Antibody Fv design against ribonuclease P protein

The target is the ribonuclease P protein component from Betaproteobacteria, part of the enzyme that trims the 5′ ends of precursor tRNAs. The site is an acidic helix with neighboring hydrophobic strand residues and loops.

Target sequence: MVTSAKLSAAHRLLSEDGFDRTVQAENIADKHFRIFFARNNKSNARLGIIASKKILPGAVDRNRIKRVIREAFRQHSIKAQKLDIVVMVRRACAQETGVRNVNLEILLTRVENRCAES

Starting Fv: VH: QVQLVQSGAEVKKPGSSVKVSCKASGGNFIYYAISWVRQAPGQGLEWMGGIYLILESENYAQKFQGRVTITADESTSTAYMELSSLRSEDTAVYYCARRQYNSLGQLKWVWGQGTTVTVSS VL: QSVLTQPPSVSEAPRQRVTISCSGSSSSVADSDINWYQQLPGKAPKLLIYYNNKRASGVSDRFSGSKSGTSASLAISGLQSEDEADYYCAAKASSTSVYVFGGGTQLTVL

Backbone model:
Amino acid sequence: MVTSAKLSAAHRLLSEDGFDRTVQAENIADKHFRIFFARNNKSNARLGIIASKKILPGAVDRNRIKRVIREAFRQHSIKAQKLDIVVMVRRACAQETGVRNVNLEILLTRVENRCAES
Amino acid sequence: QVQLVQSGAEVKKPGSSVKVSCKASGGNFIYYAISWVRQAPGQGLEWMGGIYLILESENYAQKFQGRVTITADESTSTAYMELSSLRSEDTAVYYCARRQYNSLGQLKWVWGQGTTVTVSS
Amino acid sequence: QSVLTQPPSVSEAPRQRVTISCSGSSSSVADSDINWYQQLPGKAPKLLIYYNNKRASGVSDRFSGSKSGTSASLAISGLQSEDEADYYCAAKASSTSVYVFGGGTQLTVL
């Protein structure tokens, strides 16, 4: 199994400007995650992750949740959509052990459905 | 509309420090990058640095590295720029600014009204 | 050291077209995103162009930007007296969030 490096550069939202635009756009949330999303002009989706030190002080914990988020994104059909996506970890997620990508899969599907309705 | 309101004009002695505030209204402050730009009388624009609270990142122009500190207080939606070891050439109007995107993804910069800082002996 | 060079002043007649240049190096221009700002007397700057050629929100299509090699240009067509202002290019380095402004160009509409 390959860790965080599996997700190709084409699927990463790397620029500060891309983050800035996306977090100012539409969002939906559950108790664990908030997902910001905006249409892009690329051939595929790009993922950014916000796992703040304020909520997750330990680097090991931040890296673990980032890996969970990347894996959920990589396996999801949203990866093929023309969307920039920023997943923000909420405090409830940081406080629970054993959080799985199942909740994130459901939330990503809600984003995909929201975009299809337009 | 998002508005940026800056603290009032200041007169300072050489060697002292100044701390200019920039209070944001409208929208969630933590989602915005704040930049600081100054303009000396009759001179051009000069970028000093910026803070992006949600990304926990700060950047400074090389010229100001070591003299400028940019911070933000999420609870008051206020950014701060502190410039230390003031000199007469630091006399300028200091602006805060942020980027705002409309529903079509088009960029606009929103500027504060400016804060005049005068450094005189 | 990153330096962006602009002509200090340009002038042109009403309804004509003017081009303002911004030149530098590979790191200051070629590898950077170039913005253009208009500053009317006594006012804060206004963004006109970003990412080399994209118009900002609310900016007339009389304004256009381009970049080639180590040079960028702002073009203003159909000049109006309201276009008299100072114009600044700025570069954002692609690897950092650091901005550098050019020295500015004073446009006069004769």
């Amino acid at each position: 199994m390959v860790t965080s490096a599996k997700l190709s550069a084409a699927h990463r939202l790397l620029s500060e400007d891309g983050f800035d635009r996306t977090v100012q756009a539409e969002n939906i949330a559950d108790k664990h995650f908030r997902i910001f999303f905006a249409r892009n002009n690329k051939s595929n989706a790009r993922l950014g992750i916000i796992a703040s030190k304020k909520i997750l002080p330990g680097a090991v914990d931040r890296n673990r949740i980032k890996r969970v988020i990347r894996e959920a994104f990589r396996q999801h059909s949203i990866k093929a959509q023309k969307l920039d996506i920023v997943v923000m970890v909420r405090r409830a997620c940081a406080q629970e052990t054993g959080v799985r990508n199942v909740n994130l899969e459901i939330l990503l599907t809600r984003v995909e459905n929201r975009c299809a309705e337009s | 509309q998002v508005q940026l309101v800056q603290s009032g004009a200041e007169v300072k002695k050489p060697g002292s420090s100044v701390k200019v505030s920039c209070k944001a209204s409208g929208g969630n402050f933590i989602y915005y990058a704040i930049s600081w730009v100054r303009q000396a009388p009759g001179q051009g624009l000069e970028w000093m640095g910026g803070i992006y609270l949600i990304l926990e990142s700060e950047n400074y122009a090389q010229k100001f590295q070591g003299r400028v500190t940019i911070t933000a207080d999420e609870s008051t939606s206020t950014a701060y720029m502190e410039l230390s070891s003031l000199r007469s050439e630091d006399t300028a109007v200091y602006y805060c600014a942020r980027r705002q995107y409309n529903s079509l993804g088009q960029l606009k910069w929103v500027w504060g009204q400016g804060t005049t800082v005068t450094v005189s002996s | 050291q990153s330096v962006l060079t602009q002509p200090p002043s340009v002038s042109e007649a009403p309804r004509q077209r003017v081009t303002i240049s911004c030149s530098g190096s590979s790191s200051s221009v070629a590898d950077s995103d170039i913005n253009w700002y208009q500053q009317l007397p006594g006012k804060a700057p206004k963004l006109l162009i970003y990412y080399n050629n994209k118009r900002a929100s609310g900016v007339s299509d009389r304004f256009s930007g381009s970049k080639s090699g180590t040079s960028a240009s702002l073009a203003i067509s159909g000049l109006q007296s309201e276009d008299e202002a100072d114009y600044y290019c700025a570069a954002k380095a692609s690897s950092t969030s650091v901005y550098v402004f050019g020295g500015g160009t004073q446009l006069t509409v004769l």

Binder residues are marked HC (heavy chain) or LC (light chain) and numbered sequentially along each chain. All structures and binding effects here are computed, and none is measured.

Round 1 combines HC p.Tyr101Leu and LC p.Lys92His. Predicted affinity decreases sharply from the start. HC Tyr101, in CDR-H3, originally lies against target Asp20, Arg21 and Gln24, while LC Lys92, in CDR-L3, forms a salt bridge with target Asp17. The variant has no reliable pose, perhaps because it loses both a broad ring and a dependable positive charge.

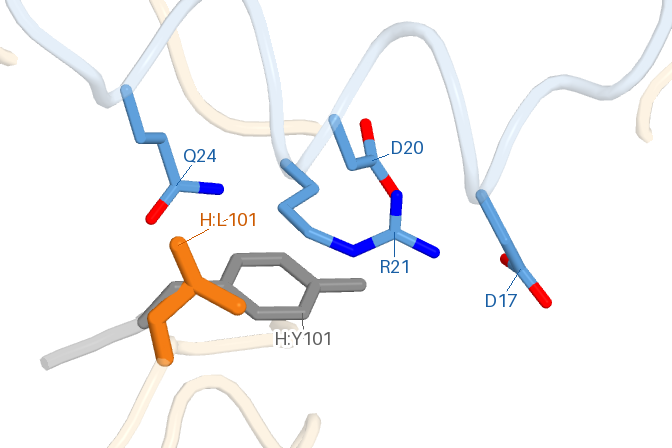
HC p.Tyr101Leu, with the old side chain gray, the new one orange, and target Asp17, Asp20, Arg21 and Gln24 blue. Each close-up shows one of several predicted models, with close polar atoms joined by dashes; the text counts only contacts that most of the models share.

Round 2 tries HC p.Tyr101Ala and LC p.Lys92Ser. Predicted affinity again decreases greatly. The placement is uncertain, but alanine presumably covers little of the helix, and serine cannot form a salt bridge.

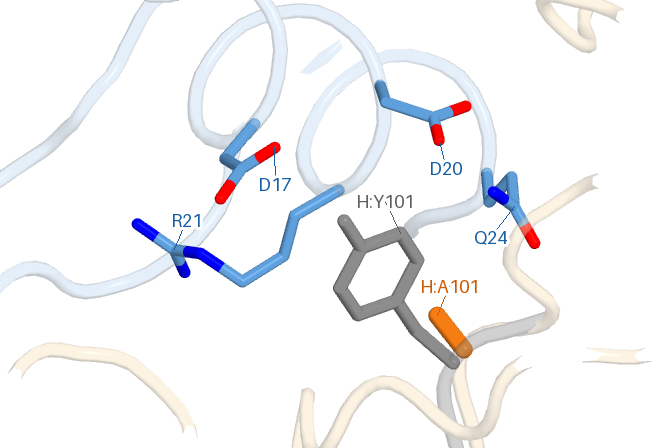
HC p.Tyr101Ala beside target Asp17, Asp20, Arg21 and Gln24.

Round 3 pairs HC p.Gln100Glu with LC p.Asp31Asn. Predicted affinity increases, and both substitutions carry forward into the best design so far. Before and after, HC position 100 only grazes target Gln24, and LC position 31, in CDR-L1, makes no lasting contact. Elsewhere, HC Leu55 gains packing against target Glu16, and LC Lys92 against target Asp17. The substituted residues' own contacts do not explain the gain.

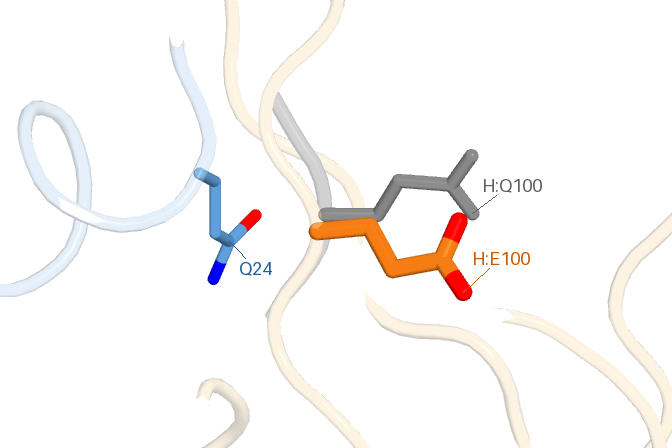
HC p.Gln100Glu beside target Gln24.

Round 4 introduces HC p.Leu55Tyr and HC p.Arg99His. Predicted affinity decreases steeply against the best design so far. There, HC Leu55, in CDR-H2, touches target Glu16 and Phe19, and HC Arg99, in CDR-H3, forms salt bridges with target Asp17 and Asp20. No dependable pose emerges. Histidine probably cannot replace that charge, and tyrosine may crowd the leucine's space.

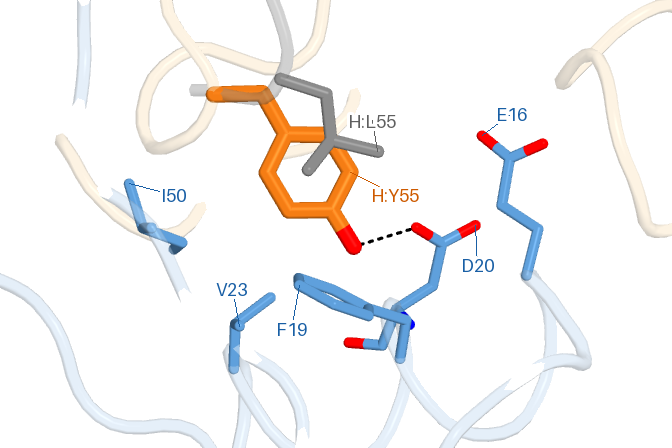
HC p.Leu55Tyr among target Glu16, Phe19, Asp20, Val23 and Ile50.

Round 5 makes HC p.Tyr52Glu and HC p.Leu55Phe, and predicted affinity decreases greatly. HC Tyr52, in CDR-H2, rests on target Glu16 and Asp20 and hydrogen-bonds to the latter. The variant cannot be placed confidently. Glutamate would likely repel these acids, although the bulkier HC Phe55 may also contribute.

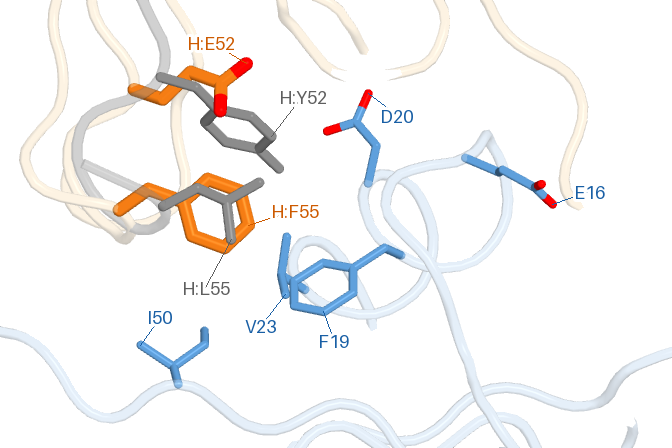
HC p.Tyr52Glu and HC p.Leu55Phe near target Glu16, Phe19 and Asp20.

Round 6 tests HC p.Tyr101Asp with LC p.Asp33Glu. The decrease in predicted affinity is large, and the pose is unresolved. Aspartate replaces a ring beside target Asp20, while LC position 33, already near target Asp17, stays negative. Lost packing and repulsion are plausible causes.

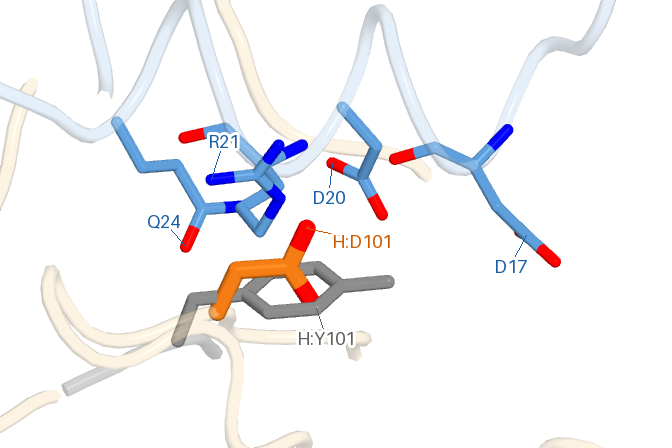
HC p.Tyr101Asp laid onto the earlier pose, with target Asp17, Asp20, Arg21 and Gln24.

Round 7 brings HC p.Tyr32Lys and LC p.Lys92Tyr. Predicted affinity decreases. HC position 32, in CDR-H1, still touches target Gln24. LC Tyr92 packs against target Asp17 and hydrogen-bonds to the target Glu16 backbone, but the salt bridge disappears, as do hydrogen bonds from LC Tyr51 and LC Ser97. Neutral contacts seem a poor exchange for the charge pair.

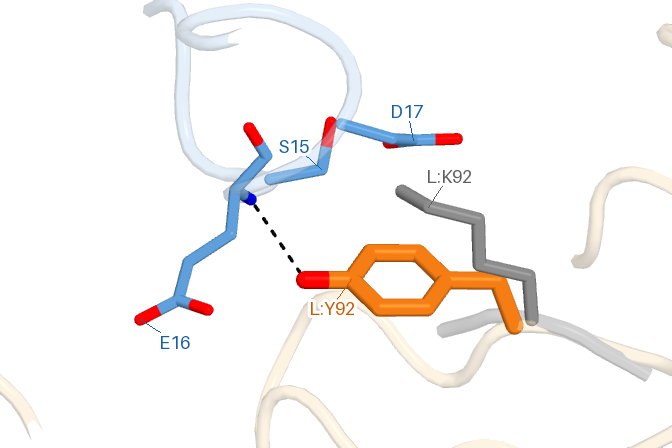
LC p.Lys92Tyr with target Ser15, Glu16 and Asp17, the old binder laid onto the new pose.

Round 8 uses HC p.Tyr52His and HC p.Tyr101His, and predicted affinity decreases. HC His101 keeps the tyrosine's contacts and adds a hydrogen bond to target Gln24, though HC Arg99 loses its own. HC His52 still bonds to target Asp20 but gives up its packing, suggesting that surface coverage matters there.

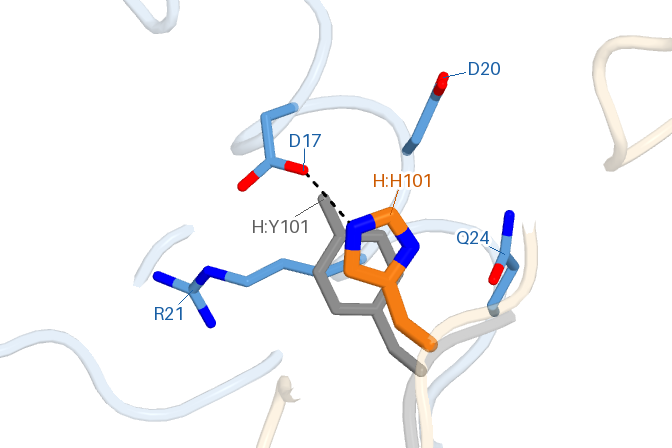
HC p.Tyr101His beside target Asp17, Asp20, Arg21 and Gln24.

Round 9 combines HC p.Tyr31Asp and HC p.Gly105Ser. Predicted affinity decreases sharply, leaving no trustworthy pose. Beforehand, HC Tyr31, in CDR-H1, leans on target Phe36, and HC Gly105, in CDR-H3, just reaches target Arg21. A charged carboxylate may be unwelcome beside the target's hydrophobic strands.

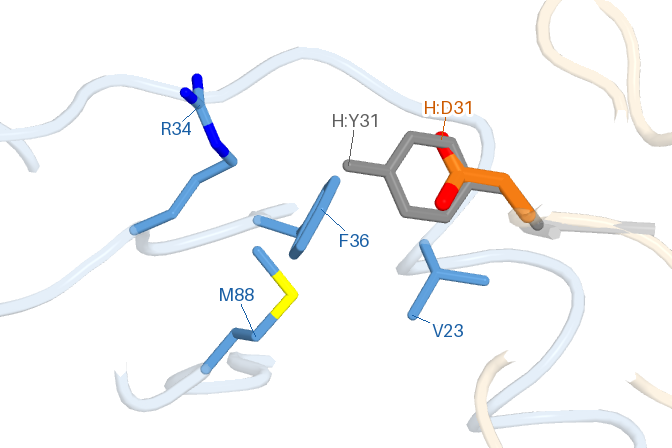
HC p.Tyr31Asp laid onto the earlier pose, with target Val23, Arg34, Phe36 and Met88.

Round 10 pairs HC p.Arg99Ile with HC p.Tyr101His. Predicted affinity decreases greatly, and the placement is uncertain. Since HC His101 retains its contacts in round 8, the likelier cause is isoleucine, which cannot pair with target Asp17 or Asp20.

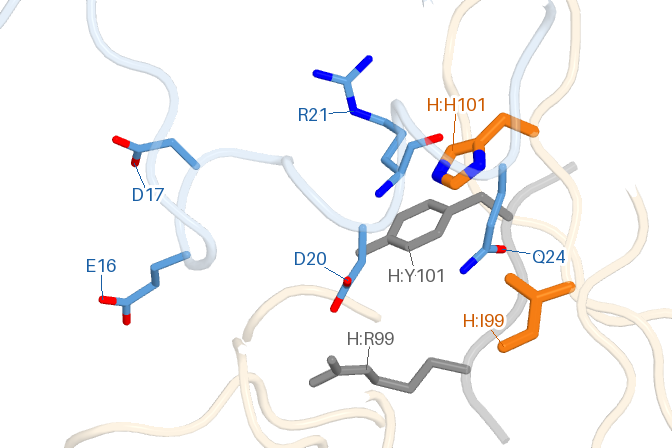
HC p.Arg99Ile and HC p.Tyr101His near target Asp17, Asp20, Arg21 and Gln24.

Round 11 tries HC p.Arg99Glu and HC p.Glu100Phe. A large decrease in predicted affinity follows, without a reliable pose. HC Glu100 has only marginal contact to lose, so reversing the charge that faces the target's aspartates is the more plausible explanation.

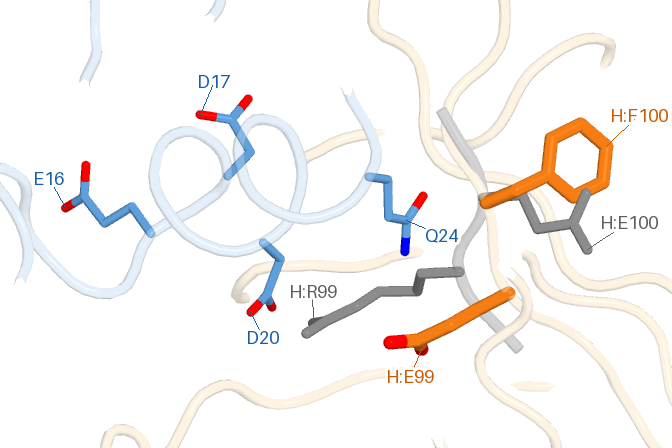
HC p.Arg99Glu and HC p.Glu100Phe near target Glu16, Asp17, Asp20 and Gln24.

Round 12 introduces HC p.Tyr52Pro and LC p.Tyr51Gln. Predicted affinity decreases steeply. LC Gln51, in CDR-L2, keeps the hydrogen bond to target Asp17 but not the packing, and HC Pro52 loses steady contact altogether. The pose shifts, taking HC Tyr31 off target Phe36 and HC Leu55 off target Phe19. Proline may distort CDR-H2 as well as removing its aromatic ring.

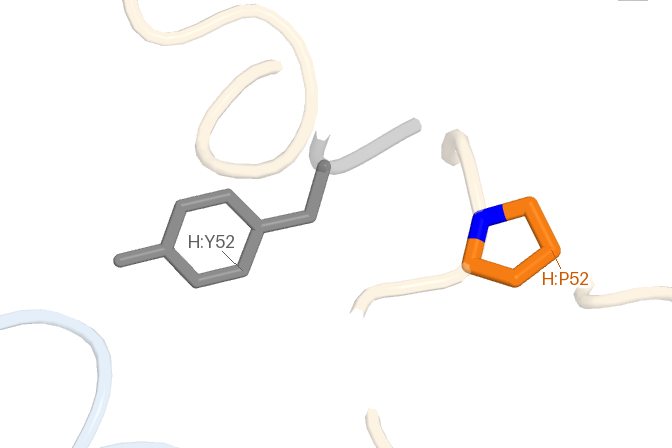
HC p.Tyr52Pro, the old binder laid onto the new pose, with no target residue near enough to draw.

Round 13 makes HC p.Tyr31Leu and HC p.Gly105Asn. Predicted affinity is essentially unchanged, and neither is kept. Leucine maintains contact with target Phe36, asparagine settles against target Arg21, and LC Ser95 gains a backbone hydrogen bond with target Glu16. HC position 31 apparently does not need a ring.

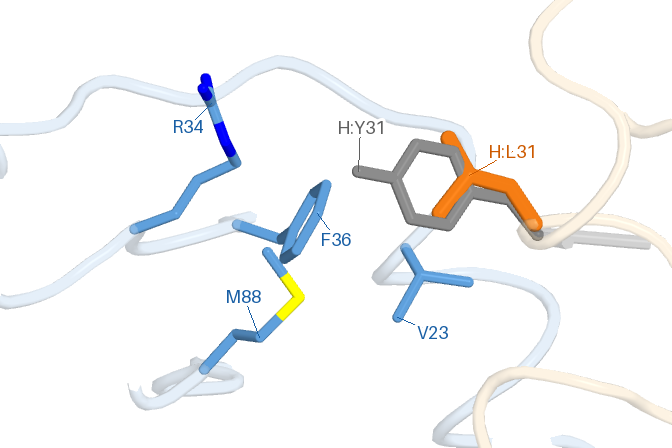
HC p.Tyr31Leu among target Val23, Arg34, Phe36 and Met88.

Round 14 tests HC p.Tyr101Asn with LC p.Tyr51Phe, and predicted affinity decreases greatly. With the pose unresolved, the causes are inferred: asparagine offers less surface to target Asp20 and Arg21, and phenylalanine has no hydroxyl to bond with target Asp17.

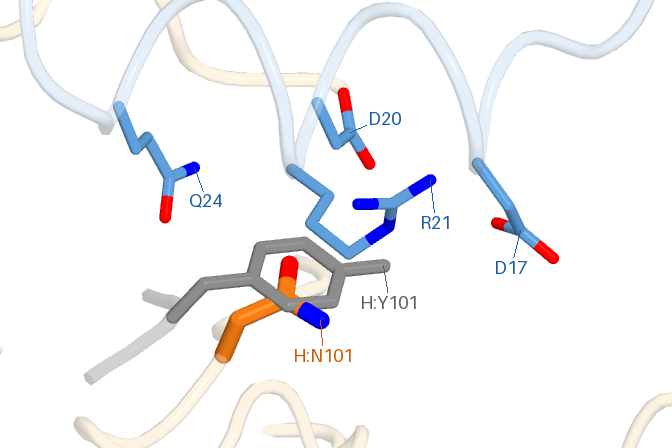
HC p.Tyr101Asn beside target Asp17, Asp20, Arg21 and Gln24.

Round 15 brings HC p.Tyr31Trp and LC p.Ser94Asp. Predicted affinity decreases. Tryptophan reaches target Val23, Ile50 and Met88 as well as Phe36, while LC position 94 loses its faint touch on target Ser15. HC Arg99 loses its salt bridge to target Asp17, and HC Tyr32 leaves target Gln24. The extra packing may come at the expense of the fit along the helix.

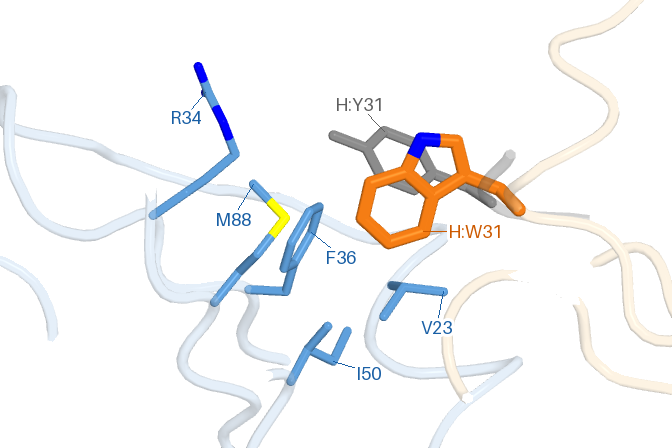
HC p.Tyr31Trp among target Val23, Arg34, Phe36, Ile50 and Met88.

Round 16 combines HC p.Tyr32Thr and HC p.Tyr101Phe. Predicted affinity decreases sharply. Both positions keep their contacts, which leaves the size of the drop unexplained. The effect may be indirect, since target Asp17 loses its hydrogen bond from LC Tyr51 and its packing with LC Lys92, and HC Leu55 leaves target Glu16.

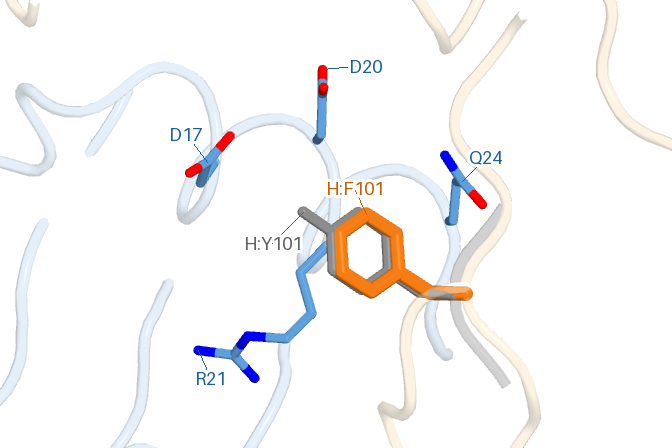
HC p.Tyr101Phe beside target Asp17, Asp20, Arg21 and Gln24.

Round 17 pairs HC p.Tyr31Asn with HC p.Tyr52Phe. Predicted affinity increases, and both are kept. HC Asn31 trades target Phe36 for Val23, touching it and hydrogen-bonding to its backbone. HC Phe52 gives up the hydrogen bond to target Asp20 but covers target Phe19 and Val23 as well as Glu16 and Asp20. Removing the hydroxyl may suit the helix's hydrophobic side, though neither substitution is tested alone.

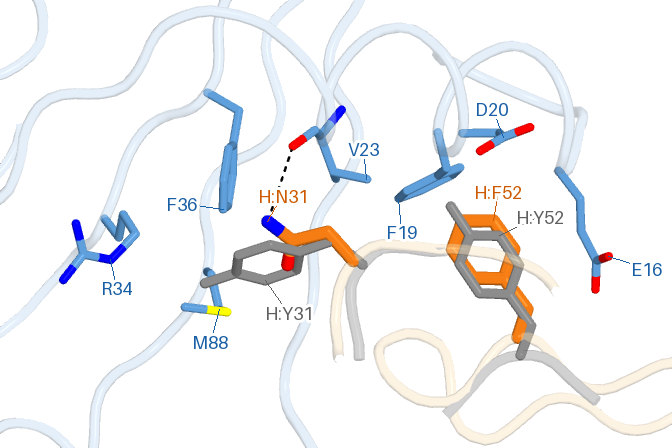
HC p.Tyr31Asn and HC p.Tyr52Phe near target Glu16, Phe19, Asp20, Val23 and Phe36.

The best design overall carries HC p.Tyr31Asn, HC p.Tyr52Phe, HC p.Gln100Glu and LC p.Asp31Asn. Its predicted affinity is far above that of the start, and its interface is modelled confidently.

Final Fv: VH: QVQLVQSGAEVKKPGSSVKVSCKASGGNFINYAISWVRQAPGQGLEWMGGIFLILESENYAQKFQGRVTITADESTSTAYMELSSLRSEDTAVYYCARREYNSLGQLKWVWGQGTTVTVSS VL: QSVLTQPPSVSEAPRQRVTISCSGSSSSVANSDINWYQQLPGKAPKLLIYYNNKRASGVSDRFSGSKSGTSASLAISGLQSEDEADYYCAAKASSTSVYVFGGGTQLTVL

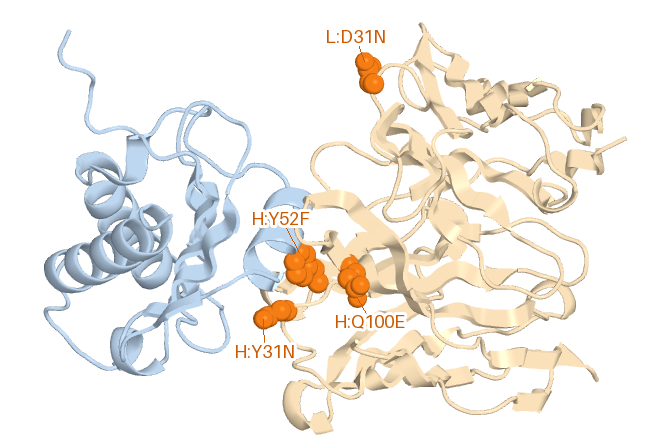
The final complex, with the target pale blue, the binder pale orange and side chains differing from the start as orange spheres.

The predictions favor positive charges and hydrogen-bond donors facing the target's acids: HC Arg99 at Asp20, LC Lys92 and LC Tyr51 at Asp17, and HC Ser57 and LC Ser97 at Glu16. They favor tyrosine at HC position 101, across target Asp20 and Arg21, and at HC position 32, against target Gln24. Hydrophobic HC Phe52, Ile54 and Leu55 together cover target Phe19, Val23, Ile50 and Met88. HC position 31 is more permissive, accepting modest, uncharged asparagine or leucine.

Because every substitution comes paired, these individual preferences remain inferences. The predictions argue against removing either positive charge, replacing HC Tyr101, putting acids at HC positions 31, 52 or 101, or using tryptophan at HC position 31, histidine or proline at HC position 52, or an aromatic ring at HC position 55.